The target is an ECs1072 family phage-associated protein from Enterobacterales.

Target sequence: MEVHKLRSLFTQHAKNIAMHRKWSSEGELIPTLKAWLRAEQLLRLDMLIMQYRDSHPSAWAPMRGTNALNQLVFSRTGWTLAQINQLSFDEKLLVLHQDLAEVNIQQEVLDLPETLMASLEYAKFEQEIYRIEWPPCSEKEWDPNLSEIAQGLRKPF

Starting binder sequence: SRAWELFSSEEYSAYEFNEAVAEEFEALLKEAGAEGLSDDEKEVEFYKYLNKELDEYWAEWFESLR

Predicted structure:
């Protein structure tokens, strides 16, 4: 997938996360940096799903939304659909942890403004970003429609 | 702009935001006389424009934190 498409997924996930967690509405730097770090993980999920679709074409229809996520979890566990449907979104990400970690993202996709990048690296160095409790990732923070449009599975806006 | 109002809204919706940006993009294509681009070329240019808007809005937001 093209760099411009991947970057749009990244920055829009960050906004969606910040809204659902109210991180940007508080105007605080550390919560905003957390939204961007989580957005990277959701981009990895989108890329993993897109790779799965490319290698498993369907005669009926492409896997979409939560069904695509559940199919990935099934491919890793062999569990029944009923068992998978009982997992929270965060638990599904945990099942996929190694696969997500192995996704490679071009640096151009993740580039931040220089002042923000410096702030992020400083916050990591001081370990400030790790002192704050991270709530489990919620399905509301993930918008699968964005990557589906970018991959041509839905009509554009 | 409507896109900025949607981006800064407490009820942000990625769908509504992208729809507003797409309307702006189509108007710019018409003004530039570039309506004859192929669908693939338009898609590339749209995502470039979308990222420009997103980057500008994020930059404005970070300036407000200082």
């Amino acid at each position: 997938m093209e760099v411009h498409k991947l970057r749009s997924l990244f920055t829009q996930h960050a906004k969606n996360i910040a809204m659902h967690r109210k991180w940007s509405s508080e105007g605080e730097l550390i919560p905003t940096l957390k939204a961007w770090l989580r957005a990277e993980q959701l981009l990895r999920l989108d890329m993993l799903i897109m790779q799965y679709r490319d290698s498993h074409p369907s005669a009926w229809a492409p896997m979409r939304g939560t069904n695509a996520l559940n199919q990935l979890v099934f491919s890793r566990t062999g569990w029944t659909l009923a068992q998978i449907n009982q997992l929270s979104f965060d638990e599904k990400l945990l099942v996929l942890h190694q696969d997500l970690a192995e996704v490679n993202i071009q640096q151009e996709v993740l580039d931040l403004p220089e002042t923000l990048m410096a702030s992020l690296e400083y916050a990591k160095f001081e370990q400030e970003i790790y002192r704050i409790e991270w709530p489990p990732c919620s399905e509301k923070e993930w918008d699968p429609n964005l990557s589906e449009i970018a991959q041509g599975l839905r009509k554009p806006f | 702009s409507r896109a900025w109002e949607l981006f800064s809204s407490e009820e942000y919706s990625a769908y509504e935001f992208n729809e507003a940006v797409a309307e702006e993009f189509e108007a710019l294509l018409k003004e530039a006389g570039a309506e004859g681009l192929s669908d693939d070329e338009k898609e590339v240019e749209f995502y470039k424009y979308l990222n420009k808007e997103l980057d500008e809005y994020w930059a404005e937001w970070f300036e407000s934190l200082r």

All structures and outcomes here are computed predictions, and none has been measured.

Binder E10 grazes target M19, while binder N18 hydrogen-bonds to target Q12 and lies against F157. What does E10→K/N18→V do?

Predicted binding is reduced, so the starting design remains the incumbent. K10 bonds to the backbone of target S24, but V18 only rests against Q12, and binder F7 and Y12 leave target K15. These losses probably outweigh the new bond.

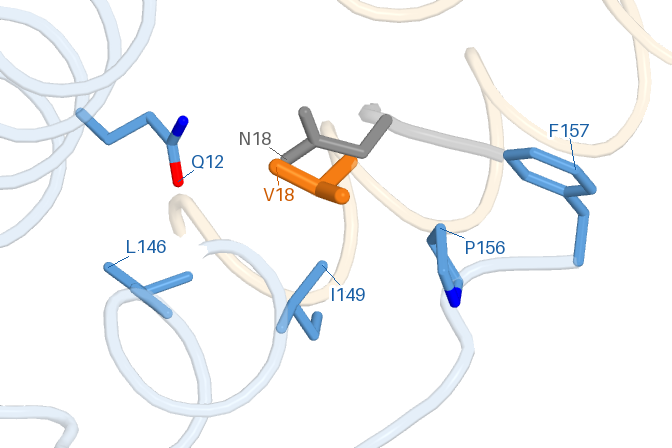
N18→V near target Q12 and F157, with the old side chain gray, the new one orange and target residues blue. The close-ups each come from a single predicted structure, whose polar contacts are dashed; the text goes by what most predictions agree on, which may be fewer bonds.

Binder S9 and E10 skim target M19, and binder F17 skims target Q12. How does S9→D/E10→L/F17→M fare?

It greatly underperforms the incumbent in silico. No reliable binding arrangement emerges, which such faint original contacts do not explain.

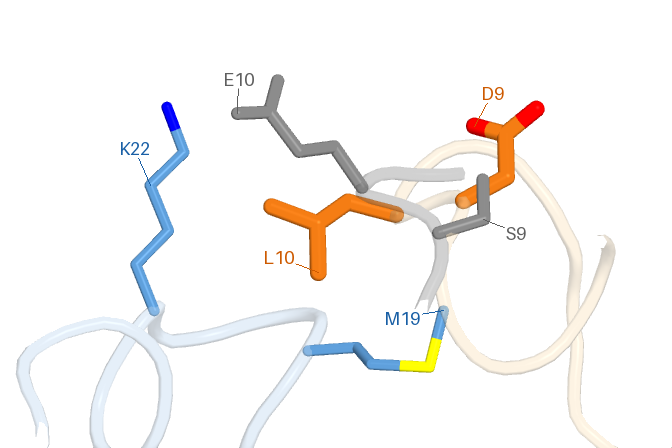
E10→L and S9→D beside target M19 and K22.

What follows from F62→L/L65→K, where F62 sits against target W36 and L116, and L65 against target G27?

This mutant is a better predicted binder and becomes the incumbent. L62 keeps target L116 and meets T32 and P113, while K65 forms a backbone-to-backbone hydrogen bond with target G27. The end of the binder's third helix may settle more comfortably, though neither change can be credited alone.

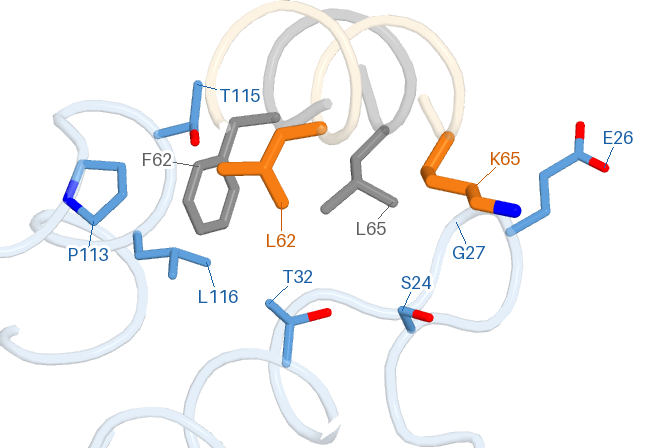
F62→L and L65→K with target G27, T32, P113 and L116.

Binder F7 lies along target K15 and bonds to it through its own backbone, whereas binder F17 only brushes target Q12. What happens with F7→L/F17→M?

Predicted binding is sharply reduced. The binder shifts, L7 has no lasting contact, and M17 meets target N16, M19 and H20. An aromatic ring at position 7 may be needed to cradle the hydrocarbon stem of K15.

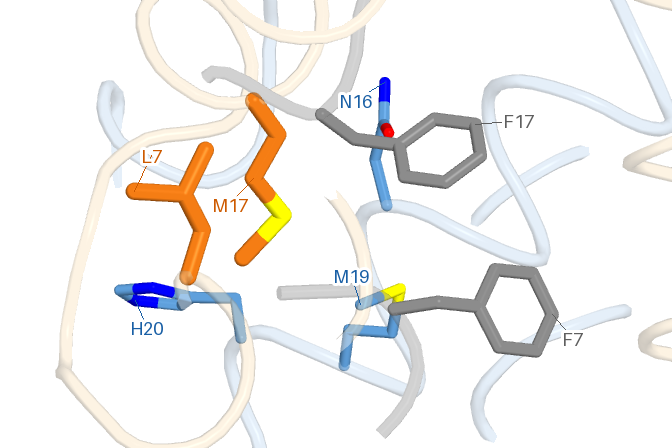
F17→M and F7→L with target N16, M19 and H20, the old binder overlaid on the new pose.

Binder E43 forms a salt bridge with target K5, binder Y47 covers target H4, K5 and S8, and binder N51 bonds to the backbone of H4 and S8. What comes of E43→I/Y47→H/N51→D?

The mutant is expected to be a far weaker binder. It docks differently, with I43 on target P156, H47 bonded to S8 and D51 paired with target K15. The original mix of charge, ring and amide probably holds this helix in register.

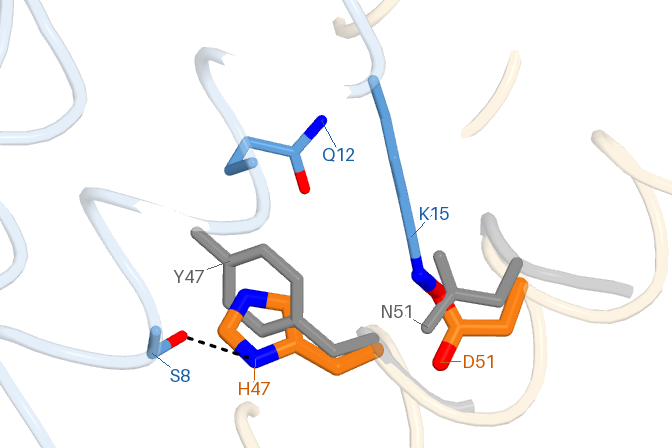
Y47→H and N51→D with target S8, Q12 and K15, the old binder overlaid on the new pose.

Binder F7, E19 and W61 touch target K15, F157 and S24, respectively. How does F7→G/E19→N/W61→L compare with the incumbent?

It is a much poorer predicted binder. G7 and N19 make no stable contact, L61 scarcely reaches S24, and binder D55 loses its salt bridge to target R7. The smaller side chains seem to leave gaps, and glycine may also loosen the first helix.

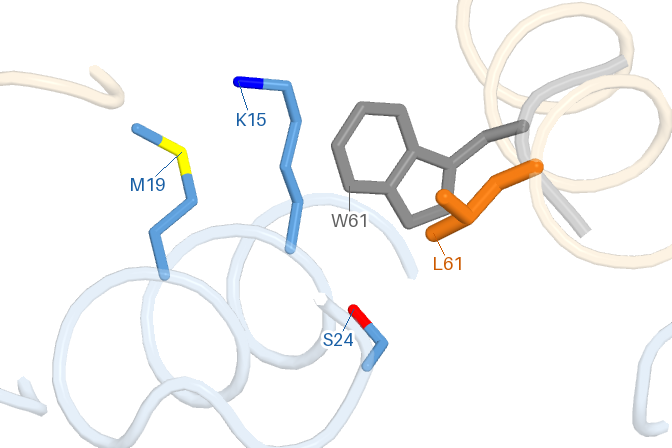
W61→L near target K15, M19 and S24.

What is the effect of L54→F/D55→N, given that L54 nestles among target S8, T11 and Q12 and D55 pairs with target R7?

The pair is expected to hurt badly. The binder adopts another pose, with F54 on target K15 and M19 and N55 disengaged. The ring may not fit the leucine's site, and a neutral amide cannot keep the salt bridge.

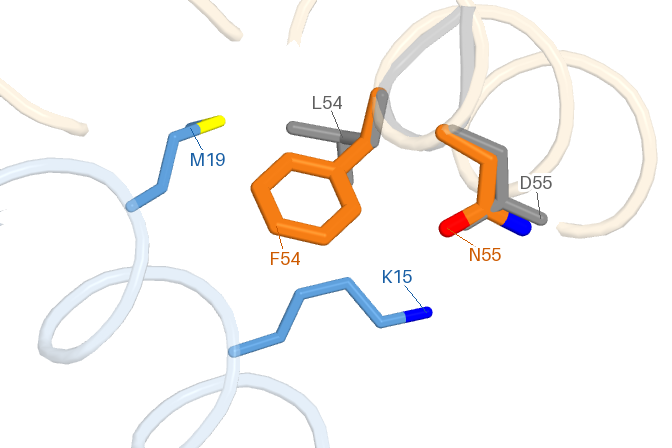
L54→F and D55→N with target K15 and M19, the old binder overlaid on the new pose.

Binder W58 bonds to the backbone of target T11 and touches target A14, K15, T32 and W36, while binder K65 has its backbone bond to target G27. What about W58→V/K65→M?

Predicted binding falls steeply. V58 retains only W36, and M65 leans on target G27, L29 and T32. Valine has neither tryptophan's breadth nor its ring NH, which likely accounts for much of the loss.

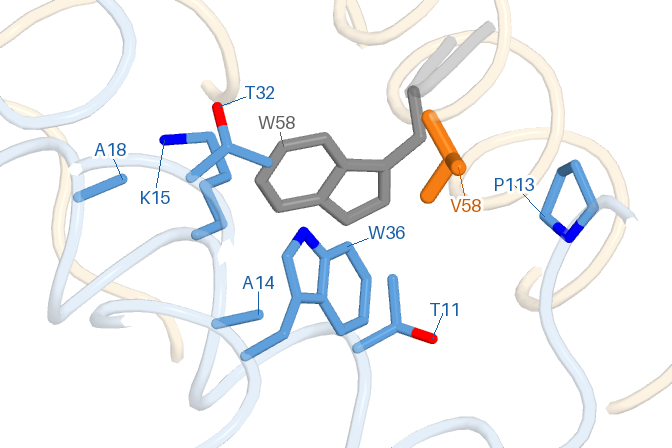
W58→V amid target T11, A14, K15, T32 and W36.

Binder N18 bonds to target Q12, binder L50 touches target S8, and binder L54 meets target S8, T11 and Q12. Where does N18→E/L50→Q/L54→N lead?

It underperforms in silico by a wide margin and has no dependable pose. Although these target residues are polar, the leucines probably supply a snug nonpolar cover that amides cannot.

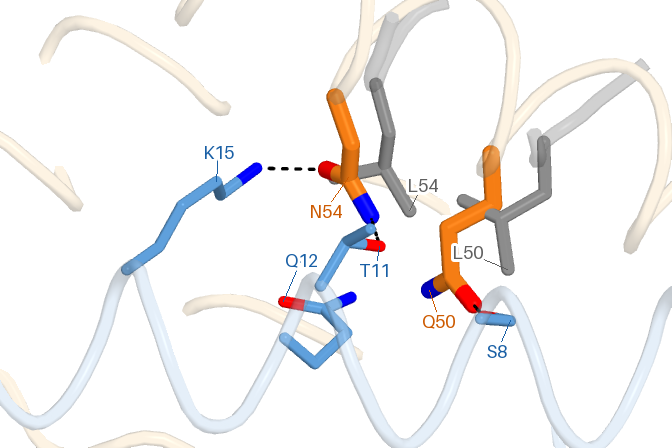
L54→N and L50→Q with target S8, T11 and Q12.

Binder A14 rests on target L146, while binder A34 and A59 have no regular partner. What does A14→N/A34→L/A59→D bring?

It outperforms the incumbent in silico and replaces it. N14 keeps L146, touches target Q12 and hydrogen-bonds to target D143. D59 bonds to the backbone of target E114 and T115 and to the T115 side chain, and binder E63 also bonds to T115. L34 stays unengaged, so the added polar contacts are the likeliest source of the gain.

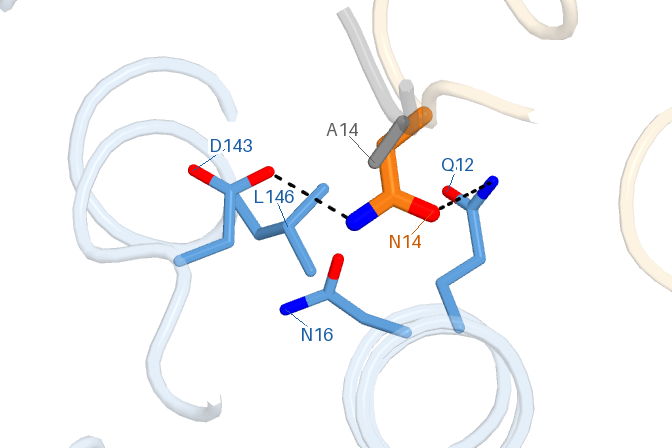
Binder A14→N near target Q12, D143 and L146.

With binder N14 and D59 bonded in this way, and binder L62 against target P113 and T115, how does N14→A/D59→V/L62→W perform?

It is expected to be a weaker binder. Binder A14 hardly reaches the target, and V59 touches P113 and T115 without bonding. W62 spreads across target L29, T32, L116 and S119 and bonds to T32, but this apparently fails to repay the lost hydrogen bonds.

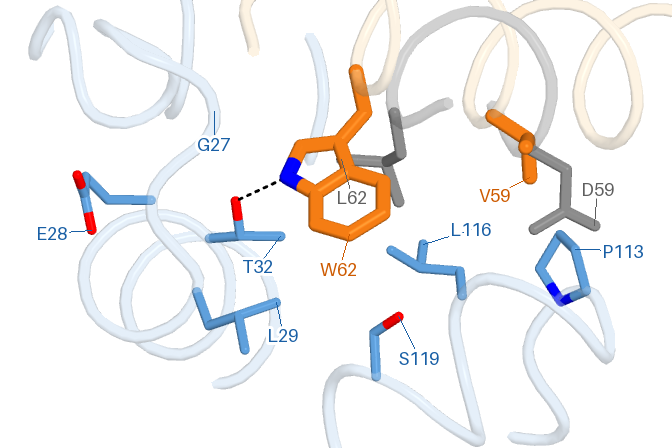
L62→W and D59→V with target L29, T32, P113, L116 and S119.

Binder F7 holds target K15, and binder K65 now touches target S25 and G27, bonding to the S25 backbone. What results from F7→R/K65→R?

Predicted binding is greatly reduced. Binder R7 finds no steady partner, and R65 lies on target G27 and L29 without the S25 bond. Losing the phenylalanine is again a plausible cause, perhaps compounded by placing a positive charge near K15.

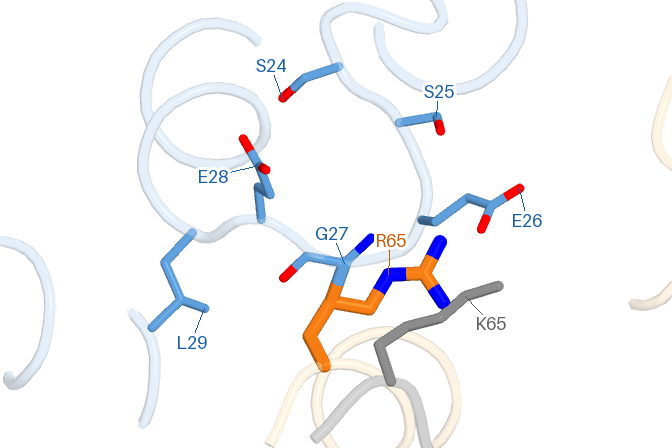
K65→R alongside target S25, G27 and L29.

And N14→S/K65→R, where N14 contacts target Q12, D143 and L146, and K65 contacts target S25 and G27?

Predicted binding is essentially unchanged, and the incumbent stays. S14 still bonds to D143, and R65 bonds to the backbone of target S24 and S25. Both appear to preserve the polar roles, which points to position 7 as the previous mutant's problem.

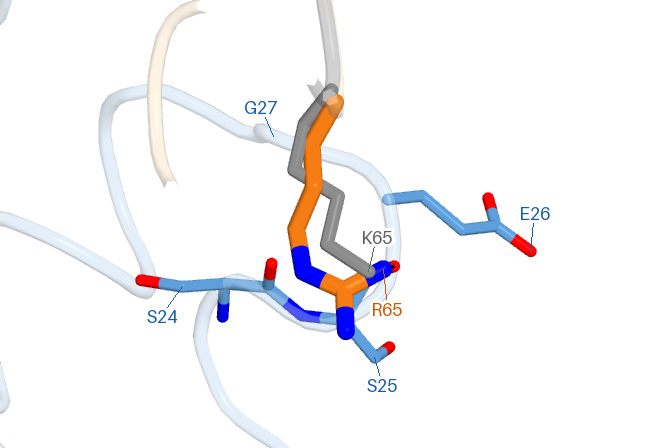
K65→R beside target S24, S25, E26 and G27.

Binder S9 brushes target M19, binder E43 pairs with target K5, and binder L54 fits against target S8, T11 and Q12. How does S9→D/E43→Q/L54→Y turn out?

This is a far poorer predicted binder. D9 makes no lasting contact, Q43 trades the salt bridge for a hydrogen bond, Y54 loses S8, and binder Y12 comes away from the target. Bulk at position 54 is a suspect, though either other change could contribute.

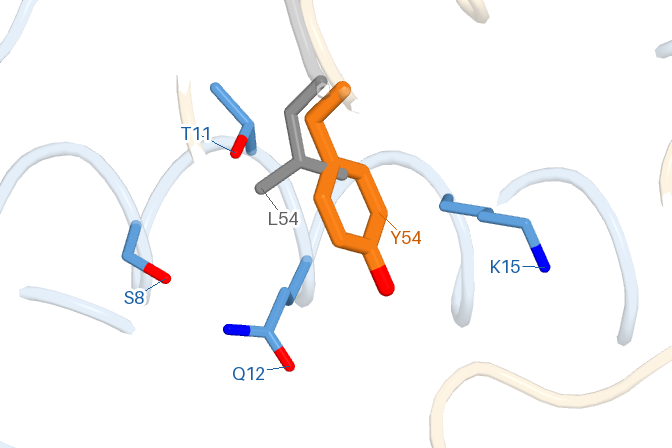
L54→Y with target S8, T11, Q12 and K15.

What does L62→F/K65→R do, with L62 on target P113 and T115, and K65 on target S25 and G27?

It roughly matches the incumbent in silico and is not kept. F62 touches target G27, T32, T115 and L116, while R65 retains the bond to the S25 backbone. This region seems able to accommodate either hydrophobic residue and either long basic one.

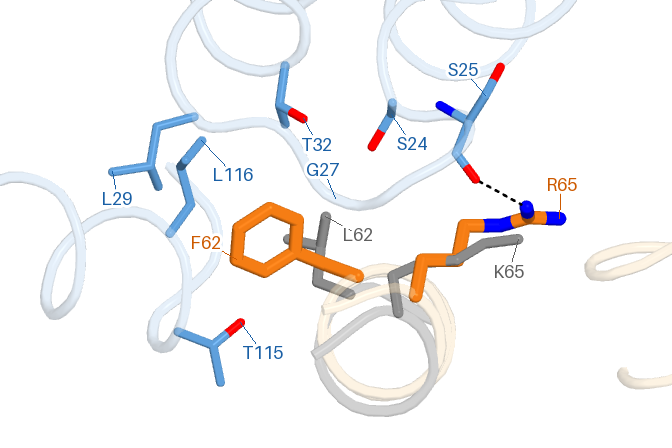
L62→F and K65→R with target S25, G27, T32, T115 and L116.

Binder N14 hydrogen-bonds to target D143, and binder L54 sits among target S8, T11 and Q12. What is expected of N14→K/L54→Q?

These changes are expected to hurt severely. K14 gains a salt bridge to D143, but Q54 makes only glancing contact and binder W58 loses its bond to T11. Every mutant replacing L54 fares much worse, suggesting that both its shape and its nonpolar character matter, although it is never changed alone.

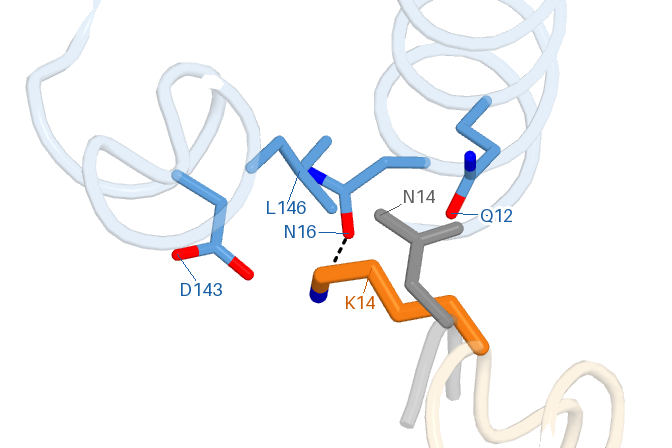
N14→K near target Q12, D143 and L146.

The best design overall carries A14→N/A34→L/A59→D/F62→L/L65→K and is a far better predicted binder than the start, with a confidently modelled interface.

Its sequence: SRAWELFSSEEYSNYEFNEAVAEEFEALLKEAGLEGLSDDEKEVEFYKYLNKELDEYWDEWLESKR

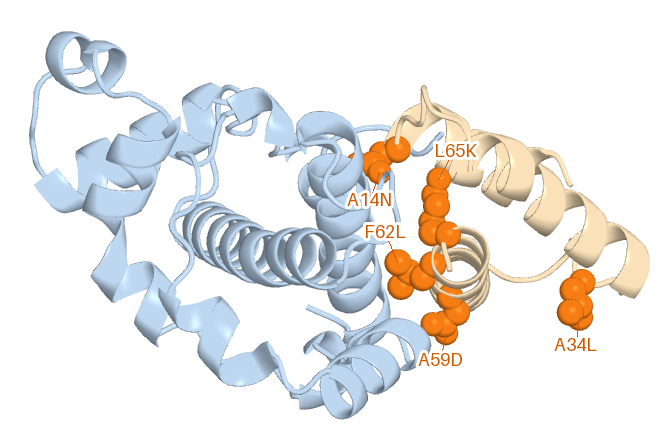
The final complex, with the target pale blue, the binder pale orange and side chains that differ from the start as orange spheres.

The predictions favor a binder helix running along the target's H4 to K15 stretch, with leucine at binder position 54 and tryptophan at 58. Binder Y47, L50 and N51 support them, and acids at 43 and 55 pair with target K5 and R7. Phenylalanine at binder position 7, helped by Y12, covers target K15. Because the changes always come in groups, each position's importance is an inference.

Around this core, the predictions favor a small hydrogen-bonding residue at binder position 14 for target D143, asparagine at 18 for target Q12, and aspartate at 59 for target E114 and T115. Binder position 62 accepts leucine or phenylalanine, and 65 lysine or arginine. They disfavor replacing binder F7, shrinking W58, putting aromatic or polar residues at 54, neutralizing the salt bridges, and trading the outer hydrogen bonds for hydrophobic bulk.